User: The target is a SnoaL-like domain-containing protein from Frankiaceae: MDLADRLALGELPARYGDLIDDRNWRDLDQIFLADATFEIPGQVLDGLAEIRAFMVQARHPRTHIMTNIYVDETPDGVILRFRLVGMRPDGRISSGRYRDVVVRRPDGWRVARRVFTATPYEESA

The starting nanobody, numbered sequentially, is: QVQLQESGGGLVQAGGSLRLSCAASGNISSIKRMGWYRQAPGKEREFVAAIYSTGSTLYADSVKGRFTISRDNAKNTVYLQMNSLKPEDTAVYYCASGLRDYWGQGTQVTVSS

Here is the predicted structure of the unmutated complex.
């Protein structure tokens, strides 16, 4: 993987965060494949249409800050790992981790599978 | 492996109602996600509704407020209640489990004007 790819992959979490913060559900195809999966606590969203429906219905942090970004090349593909720091409307902080399987398309990188794990404050050691 | 069988399709006039059923051969209480999809002639299969093990539901915009997905774990069945049907709802309706790994055979819904 060249440096240009690593830079593009570093931007992907930030682009996702901005799309959600701007409530731009239409452009989520810049992030996810049409058949992407997105697992969150208690739900597995199957495909971009379902992901969009979830984003419309969900209560979101006001601001998504995506950080601690790692790109791992593995025999089974490219893995993107990063953290969420979410600012809620009441000023409280949401925390969690993403693990993405990403694939290269002619027009850029896309998420094929995503797993989000929430990190409650009291359970961090 | 899960086998899925849809039923309850048919011909209905616009404004009518139908209830689709999806019977599963396996225990659906352990399945995190069940969904309904539809495919009209010459079109791609599209998402209609999903229900999760948490009881949460999601709907495509085109059916929200008219369709209701539900599940009965004791009967191993997922339902789609379809109200205020329109001609554009005409399609073969499929249920799917998991990450679309297992599909039913489909049931035809035809809405006449």
């Amino acid at each position: 993987m060249d440096l240009a790819d690593r830079l593009a992959l570093g931007e992907l979490p930030a682009r996702y965060g901005d799309l959600i913060d701007d409530r731009n559900w239409r452009d989520l195809d810049q992030i996810f494949l049409a058949d992407a999966t997105f697992e969150i606590p208690g739900q597995v969203l199957d495909g971009l249409a379902e992901i969009r429906a979830f984003m419309v219905q969900a209560r979101h942090p006001r601001t998504h800050i995506m950080t601690n970004i790692y790109v791992d090349e593995t025999p089974d593909g490219v893995i993107l790992r990063f953290r969420l720091v979410g600012m809620r409307p009441d000023g409280r902080i949401s925390s969690g981790r993403y693990r993405d399987v990403v694939v290269r398309r002619p027009d850029g990188w896309r998420v094929a599978r995503r797993v989000f794990t929430a990190t409650p404050y009291e359970e961090s050691a | 492996q899960v086998q899925l069988q849809e039923s309850g399709g048919g011909l209905v006039q616009a404004g009518g109602s139908l209830r689709l059923s999806c019977a599963a051969s396996g225990n659906i209480s352990s399945i995190k996600r069940m969904g309904w999809y539809r495919q009209a002639p010459g079109k791609e299969r599209e998402f209609v509704a999903a229900i999760y093990s948490t009881g949460s539901t999601l709907y495509a915009d085109s059916v929200k407020g008219r369709f209701t997905i539900s599940r009965d774990n004791a009967k191993n069945t997922v339902y789609l209640q379809m109200n205020s049907l329109k001609p554009e709802d005409t399609a073969v309706y499929y249920c799917a489990s998991g990450l679309r790994d297992y599909w039913g055979q489909g049931t035809q819904v035809t809405v006449s004007s």

How does it sit?

Model: All structures and binding effects here are computational predictions, not experimental measurements. The nanobody covers a strand and neighboring helix of the target. Its Arg33 and Arg100 form salt bridges with target Glu50 and Asp46, respectively, while its Tyr52 and Leu99 rest on the strand and its Phe47 and Leu58 on the helix. This is our first template, the design to beat.

User: Binder Tyr52 contacts target Gln43, Leu45 and Glu50, Thr54 touches target Gly42, and Arg100 pairs with target Asp46. Does Tyr52→Lys + Thr54→Val + Arg100→Leu improve binding?

Model: No, predicted binding is worse, with no reliable pose. Losing an aromatic ring and a salt bridge together may be too much.

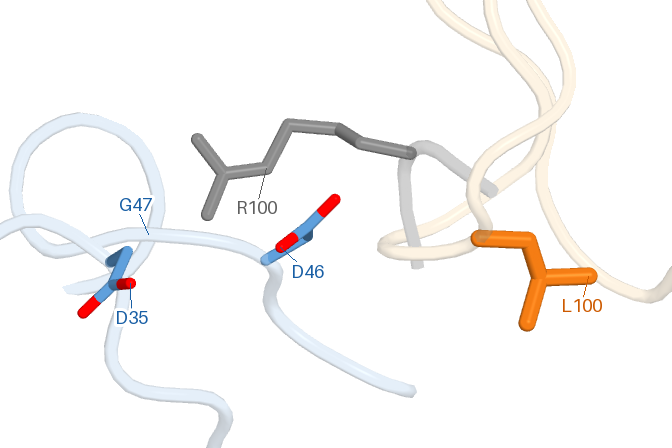
Arg100→Leu on the template's pose near target Asp35, Asp46 and Gly47, with the old side chain gray, the new orange and the target blue. Each close-up shows one of several predicted models, with close polar atoms joined by dashes; the text counts only contacts that most of the models share.

User: Binder Arg33 pairs with target Glu50, Thr54 touches target Gly42, and Asp101 has no steady partner. Would Arg33→Asp + Thr54→Ser + Asp101→Lys hurt?

Model: Yes, it's predicted to hurt, and the placement becomes uncertain. Asp33 would face two acidic target residues, so repulsion is a likely contributor.

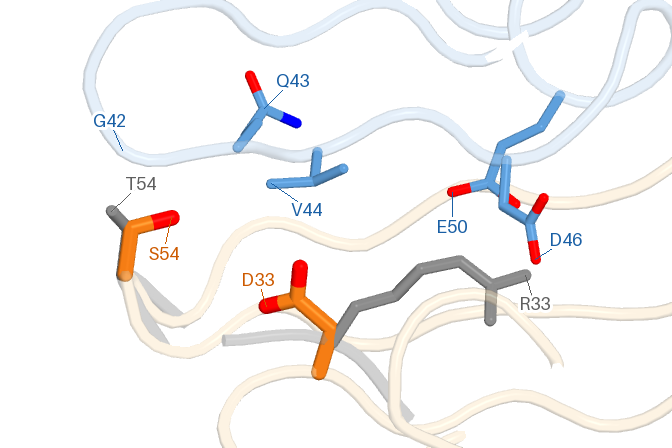
Arg33→Asp + Thr54→Ser on the template's pose, near target Gly42, Asp46 and Glu50.

User: Binder Lys32 grazes target Val44, and Tyr59 grazes target Ala53 and Gln57. Does Lys32→Phe + Tyr59→His raise, lower or preserve binding?

Model: It lowers predicted binding and leaves no dependable pose. Such faint contacts don't explain why.

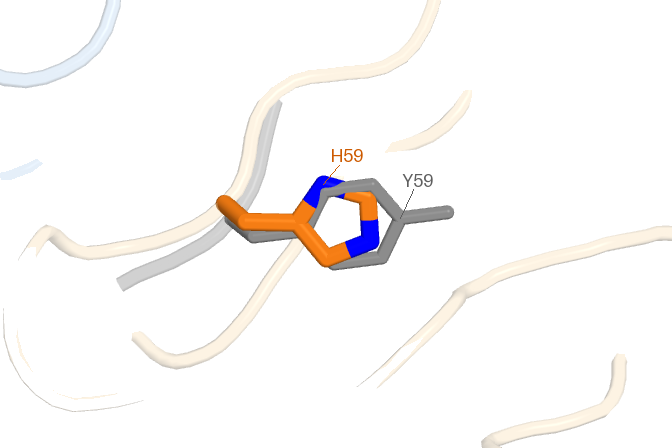
Tyr59→His, with no target residue close enough to draw.

User: Would Tyr59→Ala alone, at that same lightly touching position, outcompete the template?

Model: Yes, the prediction favors it, and it becomes the template. Ala59 only brushes target Ala53. The ring seems dispensable, though the contacts don't account for the gain.

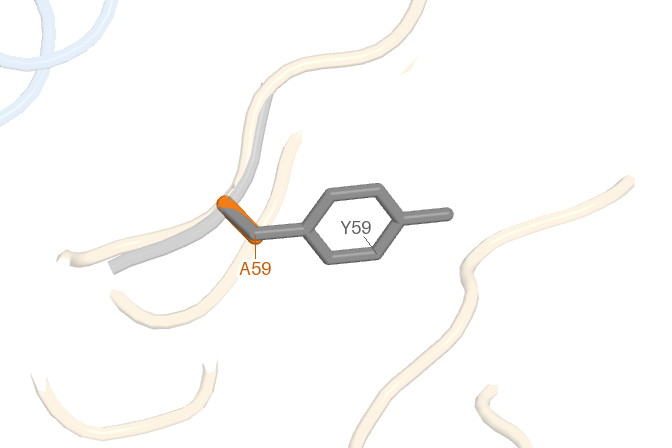
Tyr59→Ala, with no target residue near enough to show.

User: Binder Tyr52 and Arg100 hold their original contacts, and Leu58 lies against target Ala53, Phe54 and Gln57. Is Tyr52→Val + Leu58→Phe + Arg100→Tyr stronger or weaker?

Model: Much weaker in the model, with no credible pose. It removes polar contacts and reshapes two packing residues, and any of these could matter.

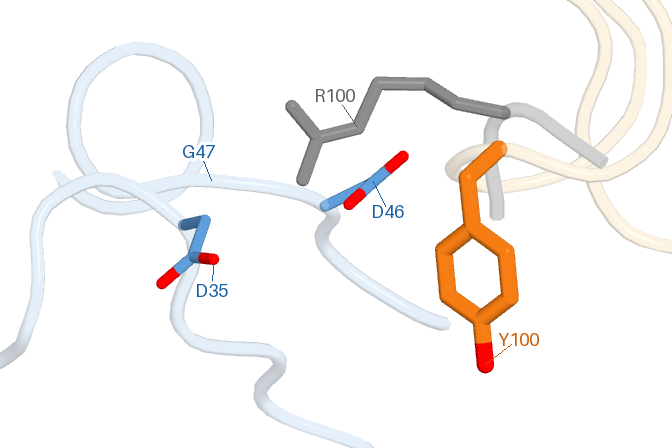
Arg100→Tyr on the template's pose, near target Asp35, Asp46 and Gly47.

User: Binder Lys32 now rests on target Val44, and Leu99 on target Thr37, Val44 and Asp46. Should I expect Lys32→Pro + Leu99→Ala to leave binding intact or change it?

Model: Expect a change for the worse, without a settled pose. Alanine probably covers too little of the strand, and proline may distort CDR1.

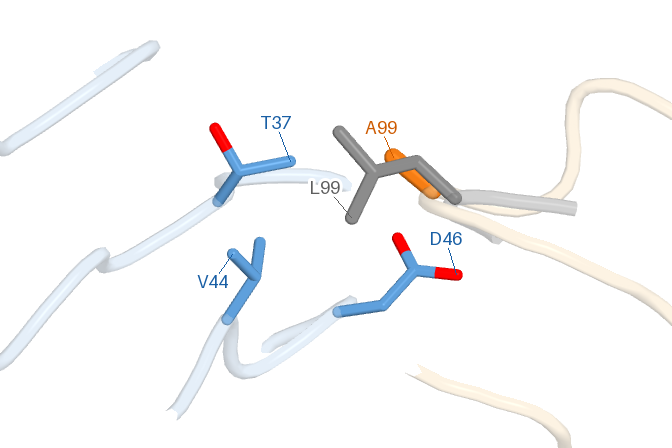
Leu99→Ala beside target Thr37, Val44 and Asp46.

User: Binder Arg33 now bridges target Asp46 and Glu50, Ala59 brushes target Ala53, and Leu99 covers the strand. Does Arg33→Lys + Ala59→His + Leu99→Arg improve binding?

Model: Yes, the predicted gain is large, making this the template. Lys33 keeps both salt bridges and hydrogen-bonds to the backbone of target Val44. Arg99 lies on Val44 and adds a salt bridge to Asp46, while His59's backbone bonds to target Gln57. Binder Tyr52 switches its hydrogen bond from Glu50 to the Val44 backbone, and binder Tyr37 picks up Glu50. This richer polar network probably helps, but no single mutation can be credited.

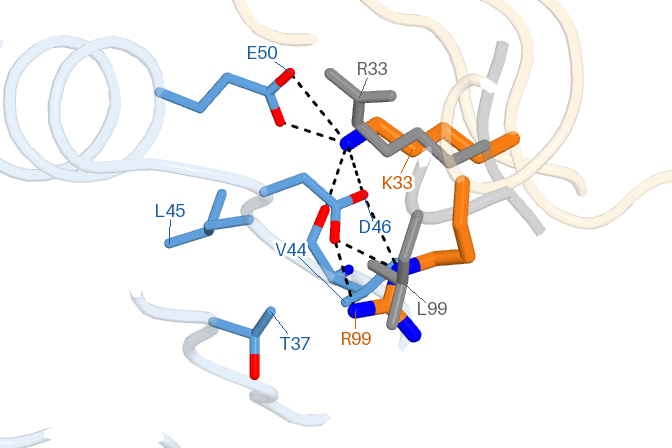
Arg33→Lys + Leu99→Arg near target Val44, Asp46 and Glu50.

User: Binder Tyr52 now sits on target Gln43 and Val44, and Thr57's backbone bonds to target Gln57. Would Tyr52→Lys + Thr57→Leu hurt?

Model: Yes, it's predicted to hurt badly, and no clear pose emerges. Leucine could retain a backbone bond, so I suspect the lost ring more.

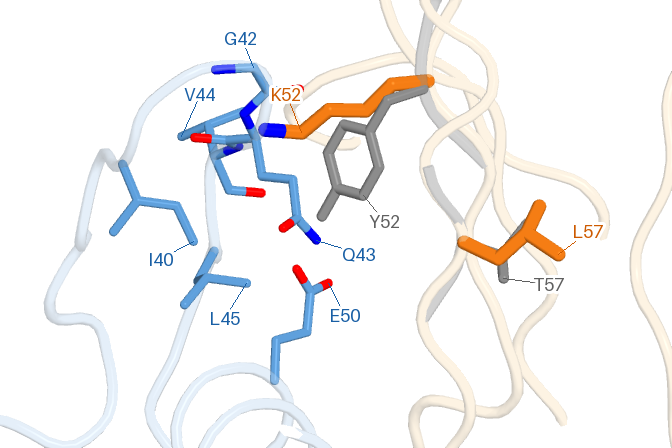
Tyr52→Lys + Thr57→Leu on the template's pose, near target Gln43, Val44 and Leu45.

User: Binder Lys33 bridges both target acids, Leu58 meets target Glu50, Ala53 and Phe54, and His59 bonds to target Gln57. What does Lys33→Tyr + Leu58→Ile + His59→Tyr do to binding?

Model: It sharply lowers predicted binding, leaving the pose unresolved. Tyrosine cannot replace lysine's salt bridges, and isoleucine may fit the helix poorly.

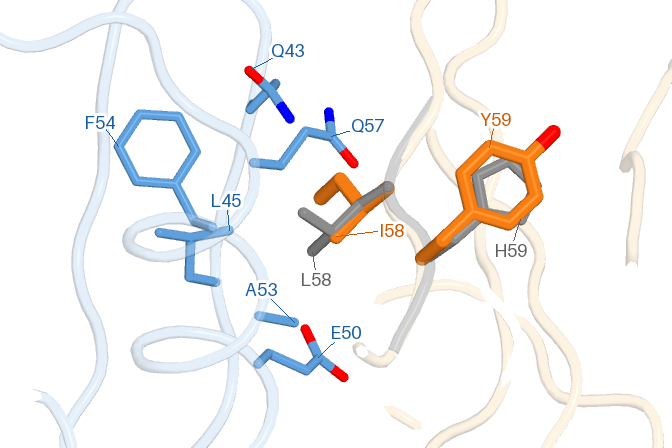
Leu58→Ile + His59→Tyr on the template's pose, near target Ala53, Phe54 and Gln57.

User: Binder Thr54 skims target Gly42, and Arg100 rests on target Asp46 and bonds to its backbone. Would Thr54→Ser + Arg100→Ser outcompete the template?

Model: No, it's predicted to lose. Ser54 gains a hydrogen bond to the Gly42 backbone, but Ser100 has no steady contact, and binder Arg99 slips off target Val44. The CDR3 losses probably outweigh the new bond.

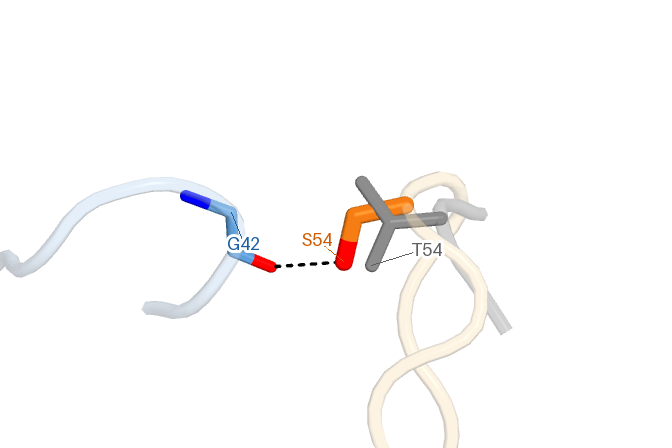
Thr54→Ser beside target Gly42.

User: Is Tyr52→Arg alone, replacing the ring against target Gln43 and Val44, stronger or weaker?

Model: Far weaker by prediction, with no trustworthy pose. A flexible, charged chain apparently cannot substitute for tyrosine's flat surface and well-placed hydrogen bond.

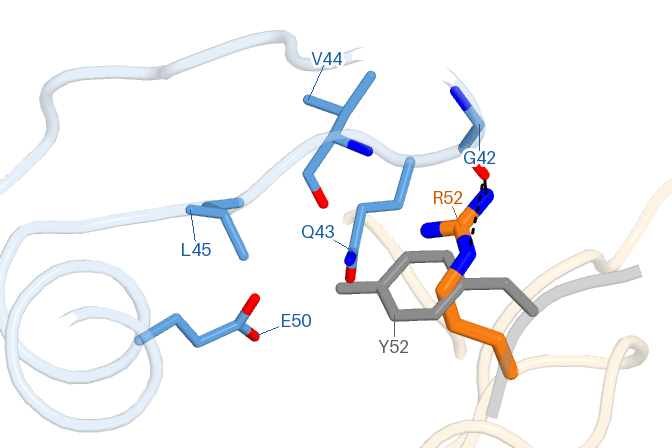
Tyr52→Arg near target Gln43, Val44 and Glu50.

User: Binder Arg100 contacts target Asp46, and Asp101 still has no steady partner. Should Arg100→Leu + Asp101→Lys leave binding intact or change it?

Model: It changes predicted binding for the better and becomes the template. Leu100 rests on Asp46 without the hydrogen bond, Lys101 makes no steady contact, and binder Ser56 loses touch with target Gln43. These contacts don't explain the gain, though removing an acid near an acidic patch might help.

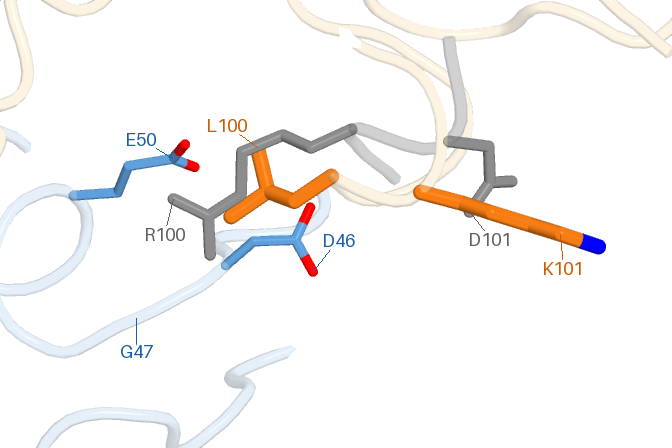
Arg100→Leu + Asp101→Lys near target Asp46, Gly47 and Glu50.

User: Binder Tyr52 still lies on target Gln43 and Val44. Does Tyr52→Ala improve binding?

Model: No, modelled binding is worse. Ala52 merely grazes target Gly42, and the lost packing and hydrogen bond are the likely cost.

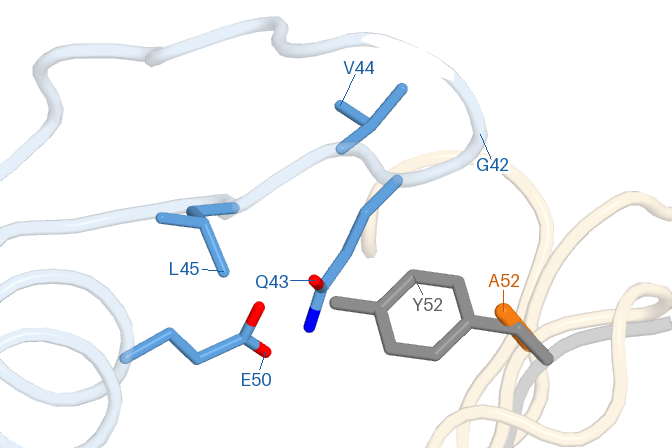
Tyr52→Ala near target Gly42, Gln43 and Val44.

User: Binder Tyr52 covers the strand, Leu58 covers the helix, and Arg99 pairs with target Asp46. Would Tyr52→Arg + Leu58→Ala + Arg99→Tyr hurt?

Model: Yes, a severe loss is predicted, with no convincing pose. Arg52 was damaging alone, so this says little about the other two mutations.

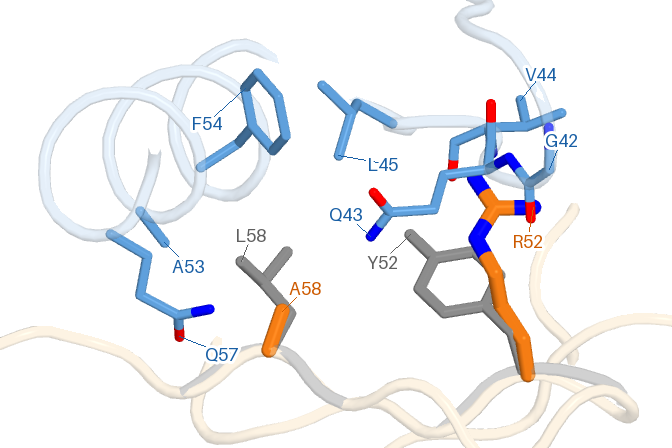
Tyr52→Arg + Leu58→Ala on the template's pose, near target Gln43, Val44, Ala53 and Phe54.

User: Binder Leu58 touches target Glu50, Ala53, Phe54 and Gln57. Does Leu58→Val raise, lower or preserve binding?

Model: It lowers predicted binding. Val58 keeps the other three contacts but misses Glu50. Binder Tyr52's hydrogen bond returns from the Val44 backbone to Glu50, binder Tyr37 loses Glu50, and binder Phe47 leaves Ala53. Leucine's reach seems to keep its neighbors in position.

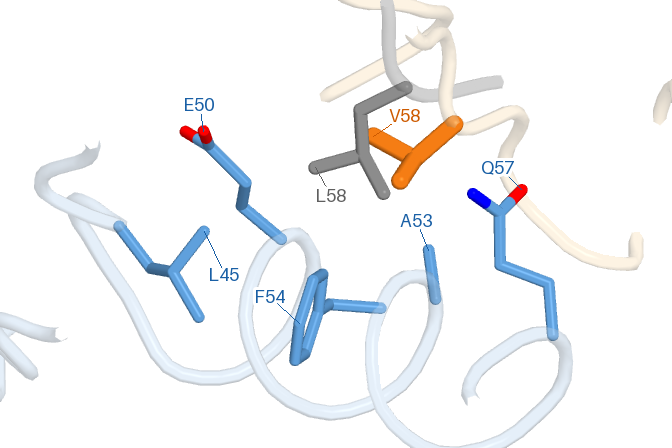
Leu58→Val against target Glu50, Ala53, Phe54 and Gln57.

User: With binder Leu58 on that helix and Arg99 on target Val44 and Asp46, would Leu58→Thr + Arg99→Ser outcompete the template?

Model: No, it's expected to lose heavily, and its placement is uncertain. Two short polar side chains likely sacrifice both helix packing and a salt bridge.

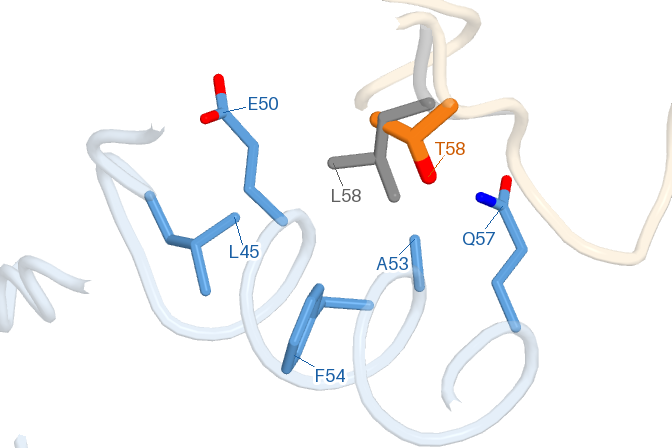
Leu58→Thr on the template's pose, near target Glu50, Ala53 and Phe54.

User: Binder Lys33 and Tyr52 both bond to the target's Val44 backbone, and Leu100 rests on target Asp46. Is Lys33→Ile + Tyr52→Phe + Leu100→Gln stronger or weaker?

Model: Much weaker as modelled, with no reliable pose. Neither new side chain at 33 or 52 can hydrogen-bond, and lysine's salt bridges go too, which plausibly explains it.

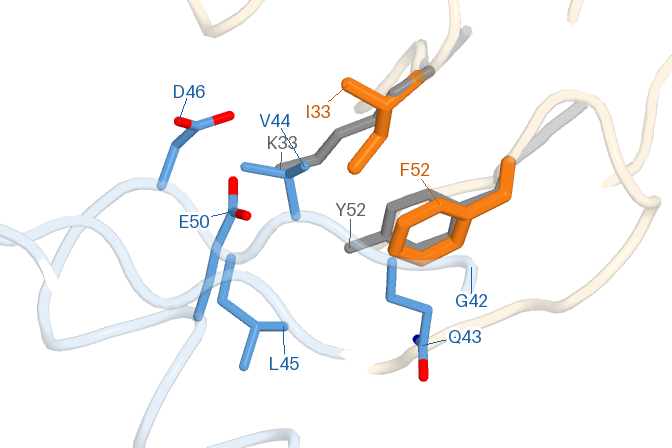
Lys33→Ile + Tyr52→Phe on the template's pose, near target Val44, Asp46 and Glu50.

User: Which design is best overall, and what does this target want?

Model: The best carries Arg33→Lys + Tyr59→His + Leu99→Arg + Arg100→Leu + Asp101→Lys. It has a confidently modelled interface and is predicted to bind far better than the start: QVQLQESGGGLVQAGGSLRLSCAASGNISSIKKMGWYRQAPGKEREFVAAIYSTGSTLHADSVKGRFTISRDNAKNTVYLQMNSLKPEDTAVYYCASGRLKYWGQGTQVTVSS

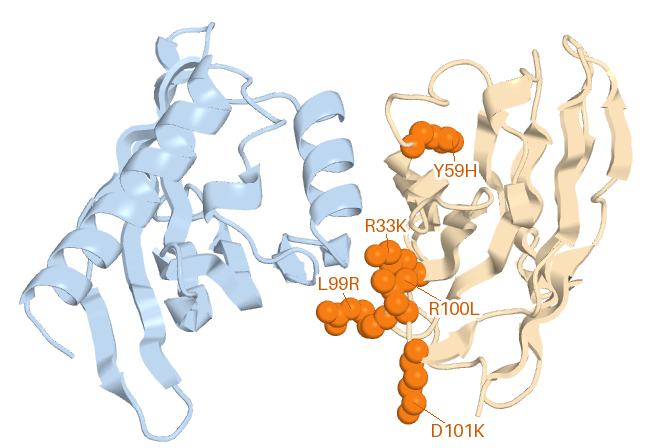
The final complex, with the target pale blue, the binder pale orange and side chains that differ from the start as orange spheres.

The predictions favor positive charge facing target Asp46 and Glu50, supplied by binder Lys33 and Arg99. They favor tyrosine at binder position 52, covering target Gln43 and bonding to the Val44 backbone, and leucine at 58, spanning the helix from Glu50 to Gln57. Binder Tyr37, Phe47 and the Thr57 backbone add support along that helix. Binder position 100 can cover Asp46 with leucine and needs no charge, while the roles of 59 and 101 are less clear.

The clearest things to avoid are arginine or alanine at 52 and valine at 58, each predicted to weaken binding on its own. Removing the positive charge at 33 or 99, or shrinking 100 to serine, also looks unfavorable, though that evidence comes only from combined mutations.